Side-chain recognition of a bacterial CIA30 family protein by a minibinder

A surface that mixes exposed hydrophobic groups with positive charges poses a double problem: a partner must cover the former without stranding the latter away from water or a countercharge. The target here, a bacterial CIA30 family protein, presented such a site, with valine, methionine and aromatic side chains on loops alongside arginines and lysines. All structures and binding effects described here were inferred by computation, and none was observed experimentally.

Target sequence: MKYFLPLFILTSLLFGQDTTLVIKNGKIIYDFSSKNKLKGWNIVDDNVMGGWSRGSLRLDSKGNGVFSGYISLKNYGGFSSIRYRSKRVDINEFEYIVLKIFGDNNYYQLRIKSSYYDRHVYVKQFYAKDEWQEVKIRIKSMQPQFRGRRLNMRNFDDNSFVELGILIGNKVEEDFSLLIDHILLK

Starting minibinder, 93 residues: DDDDEDEELDAEADRDDLTDEERHEVGKRLWRRILKIAGSPEEADRLLREFLEEQGDDPNNIQDILRGGLDSPADPLEMLKQLRRYVRRERRQ

Predicted starting complex, target first:
């Protein structure tokens, strides 16, 4: 091979539709690399009781979403989160939510709501290594929680969800940084 | 007086059209009111833990409980209103 392109770009150009069919069998929930705005995203931190945690979400120059900030335990605080709300996301043909991320060797939670009127959310913890990786979360393994407790009901068993969130809250004071390239269904 | 102030704060907390920022501000006002009634942060902490136990929650998980309350638009403010009423009753005893 006489020419060197970034492996990702070269793979996409050289392998044609067969490689893209594997990628295209997934459904994009959000792709930071194709956006110049963060429409639909909100920061939700622990400041209801005067907590001091601060999170932010921004786009970097390489097309990643950067979720970063500081967790404080003061005033019953201890978390920061980002939440994506848009159209109802149909999941009937998919088993996984897949995150393409570069973490900081911390634990994070993926959270989804099946309805805005539900008081509970469905949660799965994941570990974000300080390297690029895909984290696959089986949707039907996500556990219902309310006020931090597992509810006595089935794991996620709906055909759709209306909100997706990522939260950090490990009961320690720490800086955090999570880069996100995209979120998709597989 | 105090009853009028609490009625006004509750009415604000019950609005359906609060933004996220407005909701957080109302929550901070409710918590400041709870601190004032309790008389100290230490007494507010003790009463909060008792309140959570009476609700069937484990007060050793208090940060998880409060975090989870933010998953529902109405639930965090309703919990704070109930806590304030609890603290007022306990202070009158």
């Amino acid at each position: 091979m006489k020419y060197f392109l970034p492996l990702f770009i070269l793979t996409s150009l050289l392998f044609g539709q067969d490689t893209t069919l594997v990628i295209k069998n997934g459904k994009i929930i959000y792709d930071f690399s194709s956006k110049n705005k963060l429409k639909g995203w909100n920061i939700v931190d622990d400041n209801v009781m005067g907590g001091w945690s601060r999170g932010s979400l921004r786009l970097d120059s390489k097309g990643n979403g950067v979720f970063s900030g500081y967790i404080s335990l003061k005033n019953y605080g201890g978390f920061s989160s980002i939440r994506y709300r848009s159209k109802r996301v149909d999941i009937n043909e998919f088993e996984y939510i897949v995150l393409k991320i570069f973490g900081d060797n911390n634990y994070y939670q993926l959270r989804i709501k099946s309805s805005y009127y539900d008081r509970h959310v469905y949660v799965k913890q994941f570990y974000a290594k300080d390297e690029w990786q895909e984290v696959k979360i089986r949707i039907k393994s996500m556990q219902p929680q309310f006020r931090g407790r597992r509810l006595n009901m089935r794991n996620f068993d709906d055909n759709s969800f209306v909100e997706l969130g990522i939260l950090i809250g490990n009961k320690v004071e720490e800086d955090f940084s999570l880069l996100i390239d995209h979120i998709l269904l597989k | 007086d105090d009853d009028d102030e609490d009625e006004e704060l509750d009415a604000e907390a019950d609005r359906d059209d609060l933004t996220d920022e407005e909701r957080h501000e109302v929550g901070k006002r409710l918590w400041r009111r709870i601190l004032k009634i309790a008389g100290s942060p230490e007494e507010a902490d003790r009463l909060l833990r008792e309140f959570l136990e009476e609700q069937g929650d484990d007060p050793n998980n208090i940060q998880d409980i409060l975090r989870g309350g933010l998953d529902s638009p109405a639930d965090p403010l309703e919990m704070l209103k109930q806590l304030r009423r609890y603290v007022r009753r306990e202070r009158r005893q």

In the starting model, binder Trp31, Leu48, Ile62 and Leu66 gathered around target Tyr76, while binder Leu70 lay against target Val48 and Phe79. The binder's Asp64, Asp71 and Asp75 paired with basic target residues. Every substitution below was made in the binder, and each variant was built on, and compared with, the best design so far.

1. The variant p.Asp45Phe/p.Gln63Phe/p.Leu66Tyr/p.Leu70Gln had weaker predicted binding than the starting design. Binder Asp45 had hydrogen-bonded to target Tyr76, a role that a phenylalanine side chain cannot fill, and glutamine made the hydrophobic position 70 polar. Either could have mattered, as could crowding by the new rings, but the variant could not be placed reliably on the target.

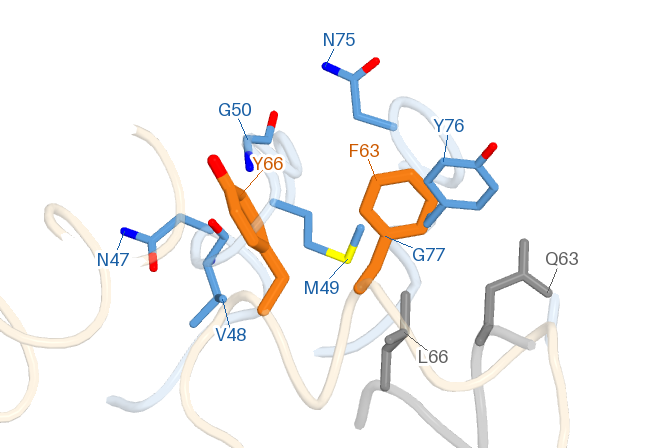
Substitutions p.Leu66Tyr/p.Gln63Phe overlaid on the earlier design's pose near target Met49 and Tyr76, with old side chains gray, new ones orange and target residues blue. In every panel, a dashed line is a polar contact in that particular model; only those that persist from model to model count as bonds in the text.

2. The combination p.Gln63His/p.Asp64Arg/p.Leu70Tyr/p.Met79Glu was predicted to be deleterious. Binder Asp64 had formed a salt bridge with target Lys171, so arginine may have turned attraction into repulsion. No dependable binding geometry emerged to show this, or to show whether tyrosine could fit in place of binder Leu70.

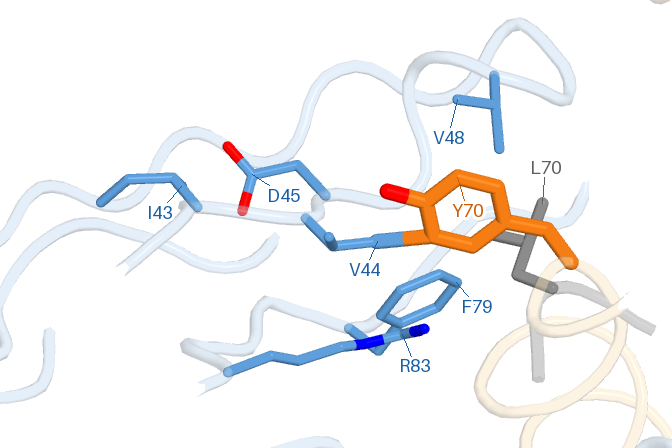
The p.Leu70Tyr substitution with target Val44, Val48, Phe79 and Arg83.

3. With p.Asp64Trp/p.Gly69Glu/p.Met79Trp/p.Leu80Met, predicted binding was weaker. The set removed the acidic partner of target Lys171 and replaced the side chains resting on target Arg147 and Met49. Lost charge pairing and added bulk were plausible costs, although the new contacts remained uncertain.

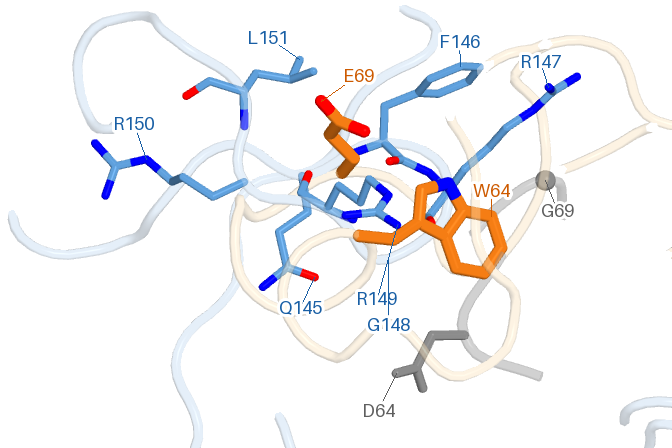
Substitutions p.Asp64Trp/p.Gly69Glu overlaid on the earlier pose beside target Phe146, Arg147 and Arg149.

4. The pair p.His24Glu/p.Asp71Glu was predicted to be neutral and was not kept. Binder Glu71 preserved the aspartate's salt bridge to target Arg111, backbone hydrogen bond to Lys113 and contact with Val121, but not its bridge to Arg83. Binder position 24 lost its hydrogen bond to target Asn47. These losses were apparently minor or offset.

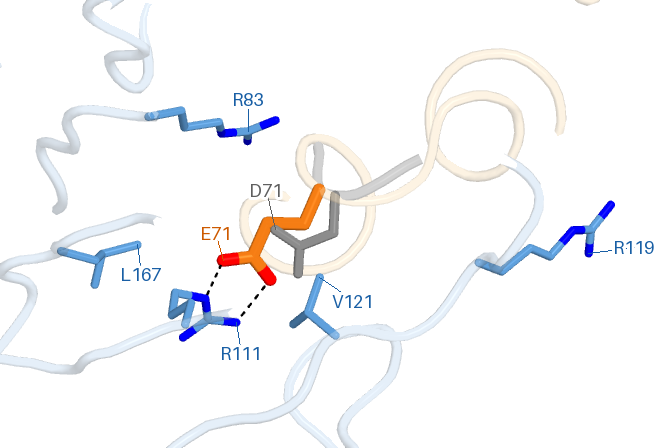
The p.Asp71Glu substitution among target Arg83, Arg111 and Val121.

5. Predicted binding was essentially unchanged by p.His24Met/p.Lys28Ser, which was also set aside. Binder position 24 exchanged its hydrogen bond to target Asn47 for packing against target Val44 and Asp45, while binder Ser28 hydrogen-bonded to the target backbone at Asn47 and Val48. Gains and losses may have balanced.

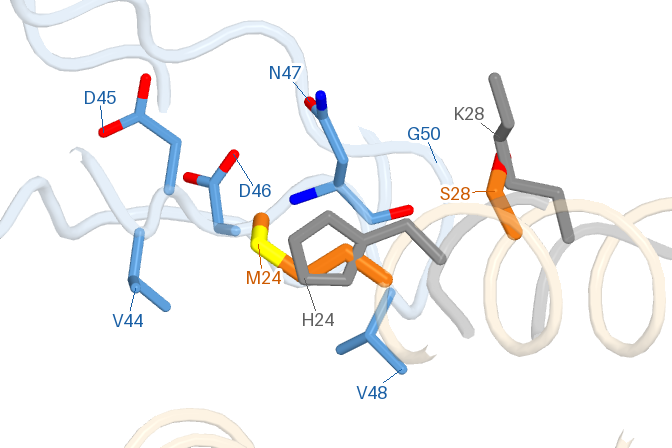
Substitutions p.His24Met/p.Lys28Ser beside target Val44, Asp45, Asn47 and Val48.

6. Introducing p.Arg49Asp/p.Asn61Gln gave weaker predicted binding. The original residues had only grazed target Tyr76 and Lys171, respectively, and the variant had no well-defined placement. The contacts did not explain this result.

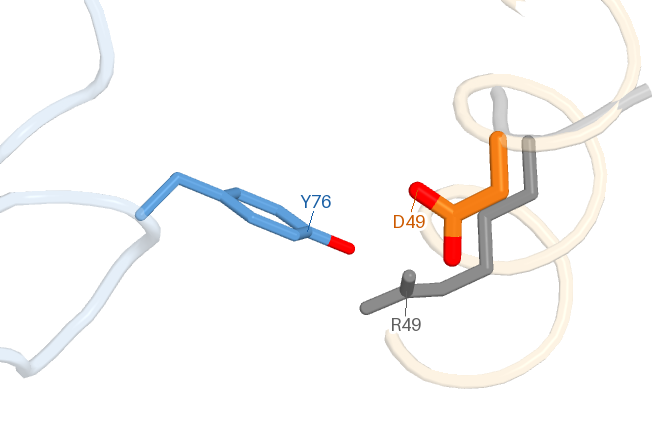
The p.Arg49Asp substitution overlaid on the earlier pose near target Tyr76.

7. The set p.Asp45His/p.Leu48Asn/p.Asn61Val/p.Leu70Ala was predicted to be deleterious. Binder Asp45 and Leu48 had both engaged target Tyr76, and alanine offered less surface than leucine to target Val48 and Phe79. Poorer hydrophobic coverage was one possible cause, but the modelled complex was too uncertain to confirm it.

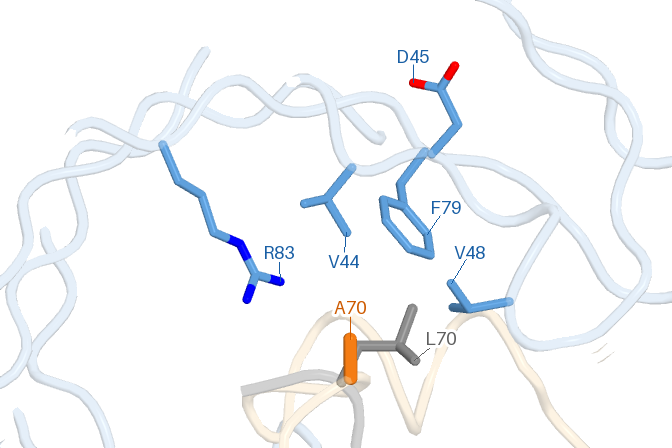
The p.Leu70Ala substitution with target Val44, Val48 and Phe79.

8. For p.Asp71Glu/p.Pro76Phe, predicted binding was much stronger, and this variant became the best design so far. Binder Pro76 had made no persistent contact, whereas Phe76 lay against target Val48 and Met49, nonpolar partners well suited to its ring. Binder Glu71 behaved as in variant 4. Elsewhere, binder Asp20 gained a salt bridge to target Arg85, and binder Lys28 settled against target Asn47 and Val48. The added hydrophobic coverage offered a plausible explanation, although neither substitution was tested alone.

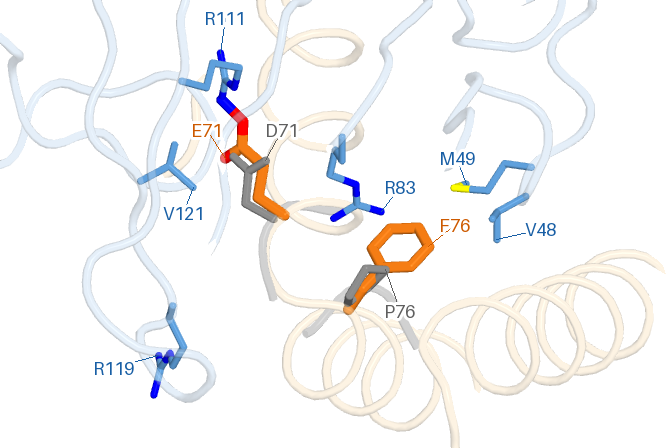
Substitutions p.Asp71Glu/p.Pro76Phe with target Val48, Met49, Arg111 and Val121.

9. The combination p.Gln24 aside from its old contact is best read whole: p.His24Gln/p.Asp57His/p.Leu66Asn/p.Gly69Ala was predicted to be beneficial, and all four substitutions were carried forward. Binder Asn66 traded leucine's packing against target Met49 and Tyr76 for hydrogen bonds to the target backbone at Asp46 and Tyr76; an amide suits loops whose peptide groups lack partners. Binder Ala69 added contact with target Val48, which Gln24 also touched, as histidine had. Binder position 57 gave up salt bridges to target Arg147 and Arg149. Meanwhile, binder Arg67 left target Leu167 and hydrogen-bonded to the Gly169 backbone, and binder Glu71 reached target Phe146 and the Arg147 backbone. The gain could not be assigned to any one substitution.

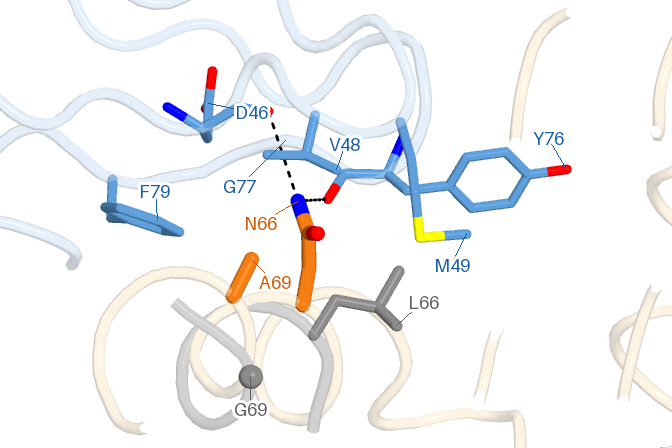
Substitutions p.Leu66Asn/p.Gly69Ala beside target Asp46, Val48, Met49 and Tyr76.

10. The variant p.Glu21Ser/p.Asn61Asp/p.Asp75Leu/p.Phe76Val showed much weaker predicted binding. Salt bridges disappeared between binder Glu21 and target Arg83, and between binder Asp75 and target Arg119 and Arg147. Binder Val76 scarcely reached target Val48 and no longer covered Met49. A new bridge from binder Asp61 to target Arg149 evidently did not compensate.

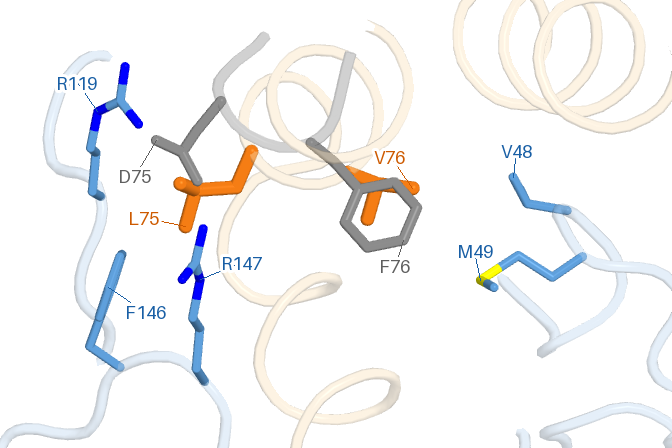
Substitutions p.Asp75Leu/p.Phe76Val with target Val48, Met49, Arg119 and Arg147.

11. Together, p.Glu21Lys/p.Lys28Glu/p.Asn66Tyr/p.Ala69Ile were predicted to be strongly deleterious. Binder Tyr66 packed extensively and hydrogen-bonded to the target backbone, but binder Ile69 met target Arg147 instead of Val48. Target Arg83 lost its salt bridges with binder positions 20 and 21, and binder Arg67 lost its bond to target Gly169. Richer local packing may have been outweighed by these polar losses.

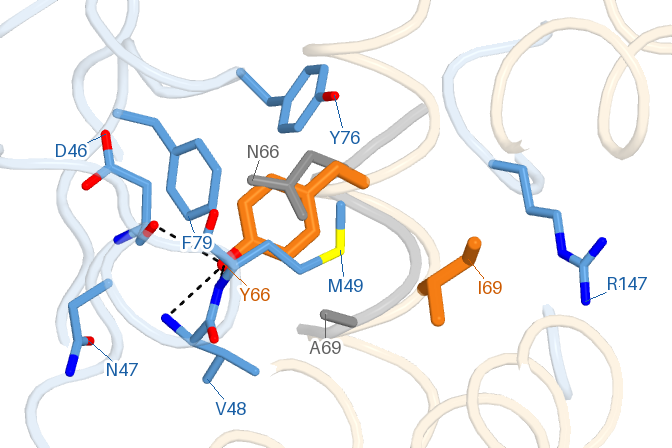
Substitutions p.Asn66Tyr/p.Ala69Ile among target Asp46, Val48, Tyr76 and Arg147.

12. Predicted binding became much weaker with p.Ile62Pro/p.Arg67Ser. The new residues still touched target Tyr76 and Phe79, respectively. Serine removed a positive charge close to target Arg111, but also the hydrogen bond to the target's Gly169 backbone. That loss, or proline's restriction of the backbone in binder helix 4, could have been responsible.

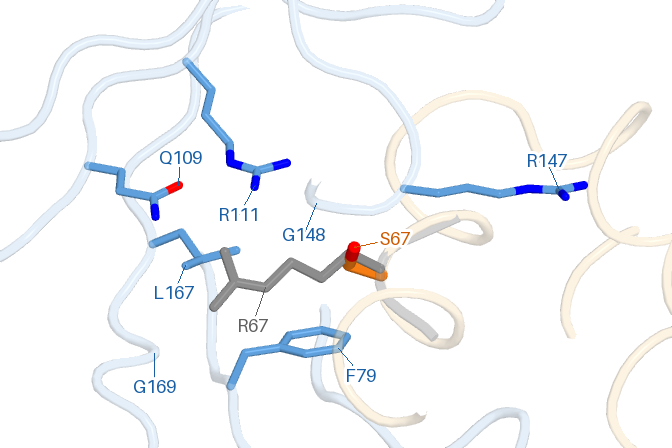
The p.Arg67Ser substitution with target Phe79, Arg111 and Gly169.

13. The set p.Asp20His/p.Asp45Ile/p.Asp64Leu/p.Met79Gln was predicted to be markedly deleterious. Binder Asp20 had paired with target Arg83 and Arg85, binder Asp45 with target Tyr76, and binder Asp64 with target Lys171. Removing these carboxylates together probably eroded polar complementarity, though no trustworthy arrangement of the complex was obtained.

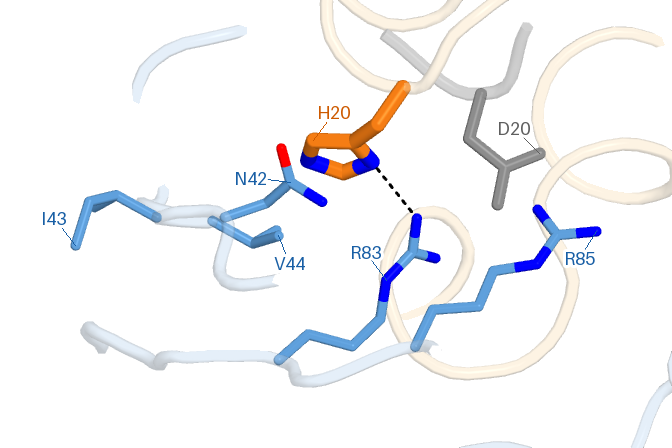
The p.Asp20His substitution near target Arg83 and Arg85.

14. With p.Asn66Gly/p.Asp75Asn, predicted binding was weaker. Binder Gly66 lacked the amide that had bonded to the target backbone, and only brushed target Phe79. Binder Asn75 stayed against target Arg119 but, being uncharged, lost the salt bridges to it and to target Arg147. Both losses may have contributed, as may glycine's low helix propensity.

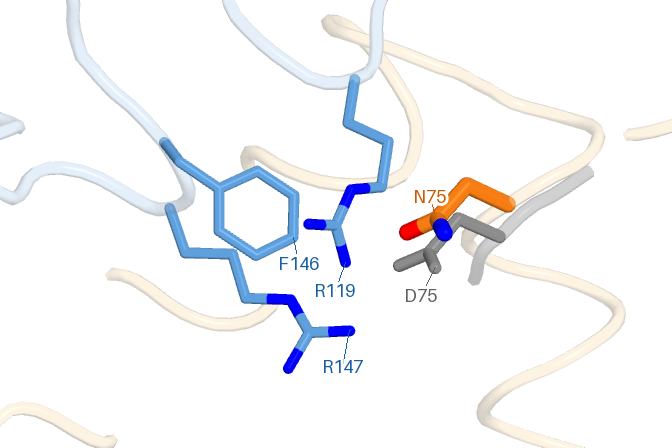
The p.Asp75Asn substitution with target Arg119, Phe146 and Arg147.

15. The pair p.Gln24Val/p.Glu71Lys led to much weaker predicted binding. Binder Gln24 had rested on target Val48, and binder Glu71 had paired with target Arg111. Charge reversal in these basic surroundings was a likely liability, but the variant's position on the target was unresolved and the substitutions were not separated.

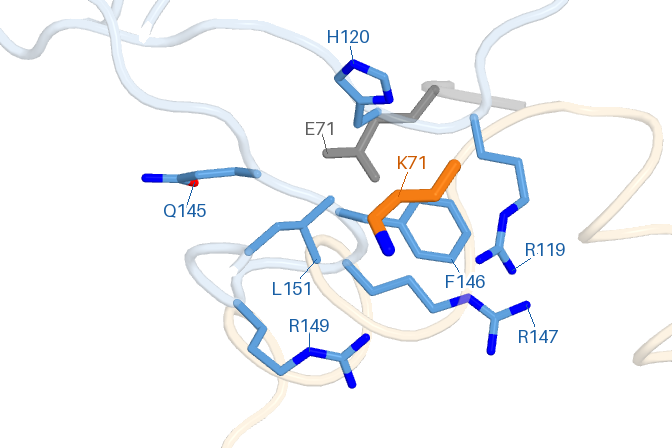
The p.Glu71Lys substitution overlaid on the earlier pose near target Arg119, Phe146 and Arg147.

16. The variant p.Lys28Met/p.Ile62Leu/p.Gln63Phe/p.Arg67Trp was predicted to be strongly deleterious. Binder Met28 and Leu62 kept their predecessors' contacts. Binder Phe63 lay against target Gly78, Gly169 and Lys171, and binder Trp67 spread across a patch including target Phe79, Arg111 and Gly148. However, the arginine's hydrogen bond to target Gly169 vanished, and binder Asp64 lost its hold on target Gly148 and Lys171. The large rings may have displaced polar interactions worth more than their packing.

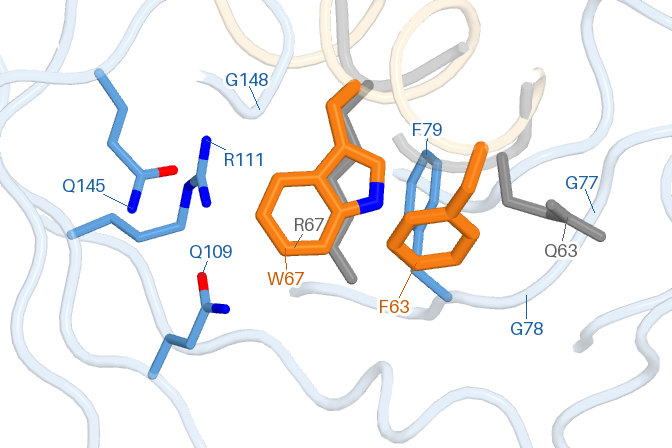
Substitutions p.Arg67Trp/p.Gln63Phe with target Gly78, Phe79, Arg111 and Gly148.

The best design overall was variant 9, which differed from the start by p.His24Gln/p.Asp57His/p.Leu66Asn/p.Gly69Ala/p.Asp71Glu/p.Pro76Phe. Its predicted binding was much stronger than that of the starting design, and its interface was modelled with confidence.

Final sequence: DDDDEDEELDAEADRDDLTDEERQEVGKRLWRRILKIAGSPEEADRLLREFLEEQGHDPNNIQDINRGALESPADFLEMLKQLRRYVRRERRQ

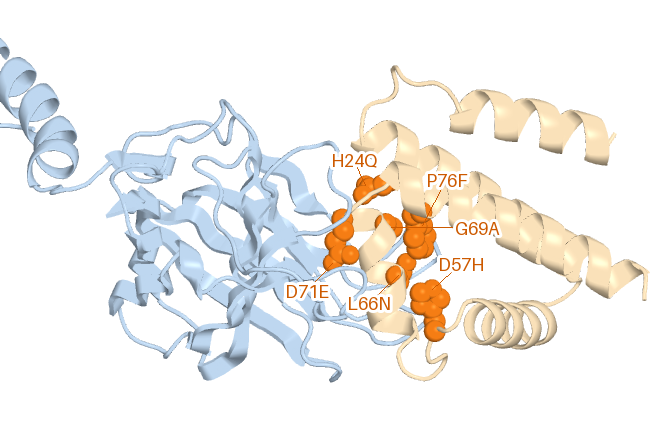
The whole final complex, with the target pale blue, the binder pale orange and side chains that differ from the start as orange spheres.

The predictions favored hydrophobic cover for the target's exposed loops. Binder Phe76 lay over target Val48 and Met49, with a small alanine at binder position 69 also meeting Val48. Binder Leu70 covered target Val44 and Phe79, while binder Trp31, Leu48 and Ile62 surrounded target Tyr76, joined by a hydrogen bond from binder Asp45.

They also favored acids facing the target's basic residues: binder positions 20 and 21 toward Arg83, 64 toward Lys171, 71 toward Arg111, and 75 toward Arg119 and Arg147. Binder Asn66 and Arg67 supplied hydrogen bonds to the target's loop backbones. Because substitutions always came in groups, these preferences remained inferences. On that evidence, the changes to avoid were neutralizing or reversing these acids, shrinking the hydrophobic residues at 70 and 76, putting proline or glycine into helix 4, and adding aromatic bulk at 63, 66 or 67 at the expense of existing polar contacts.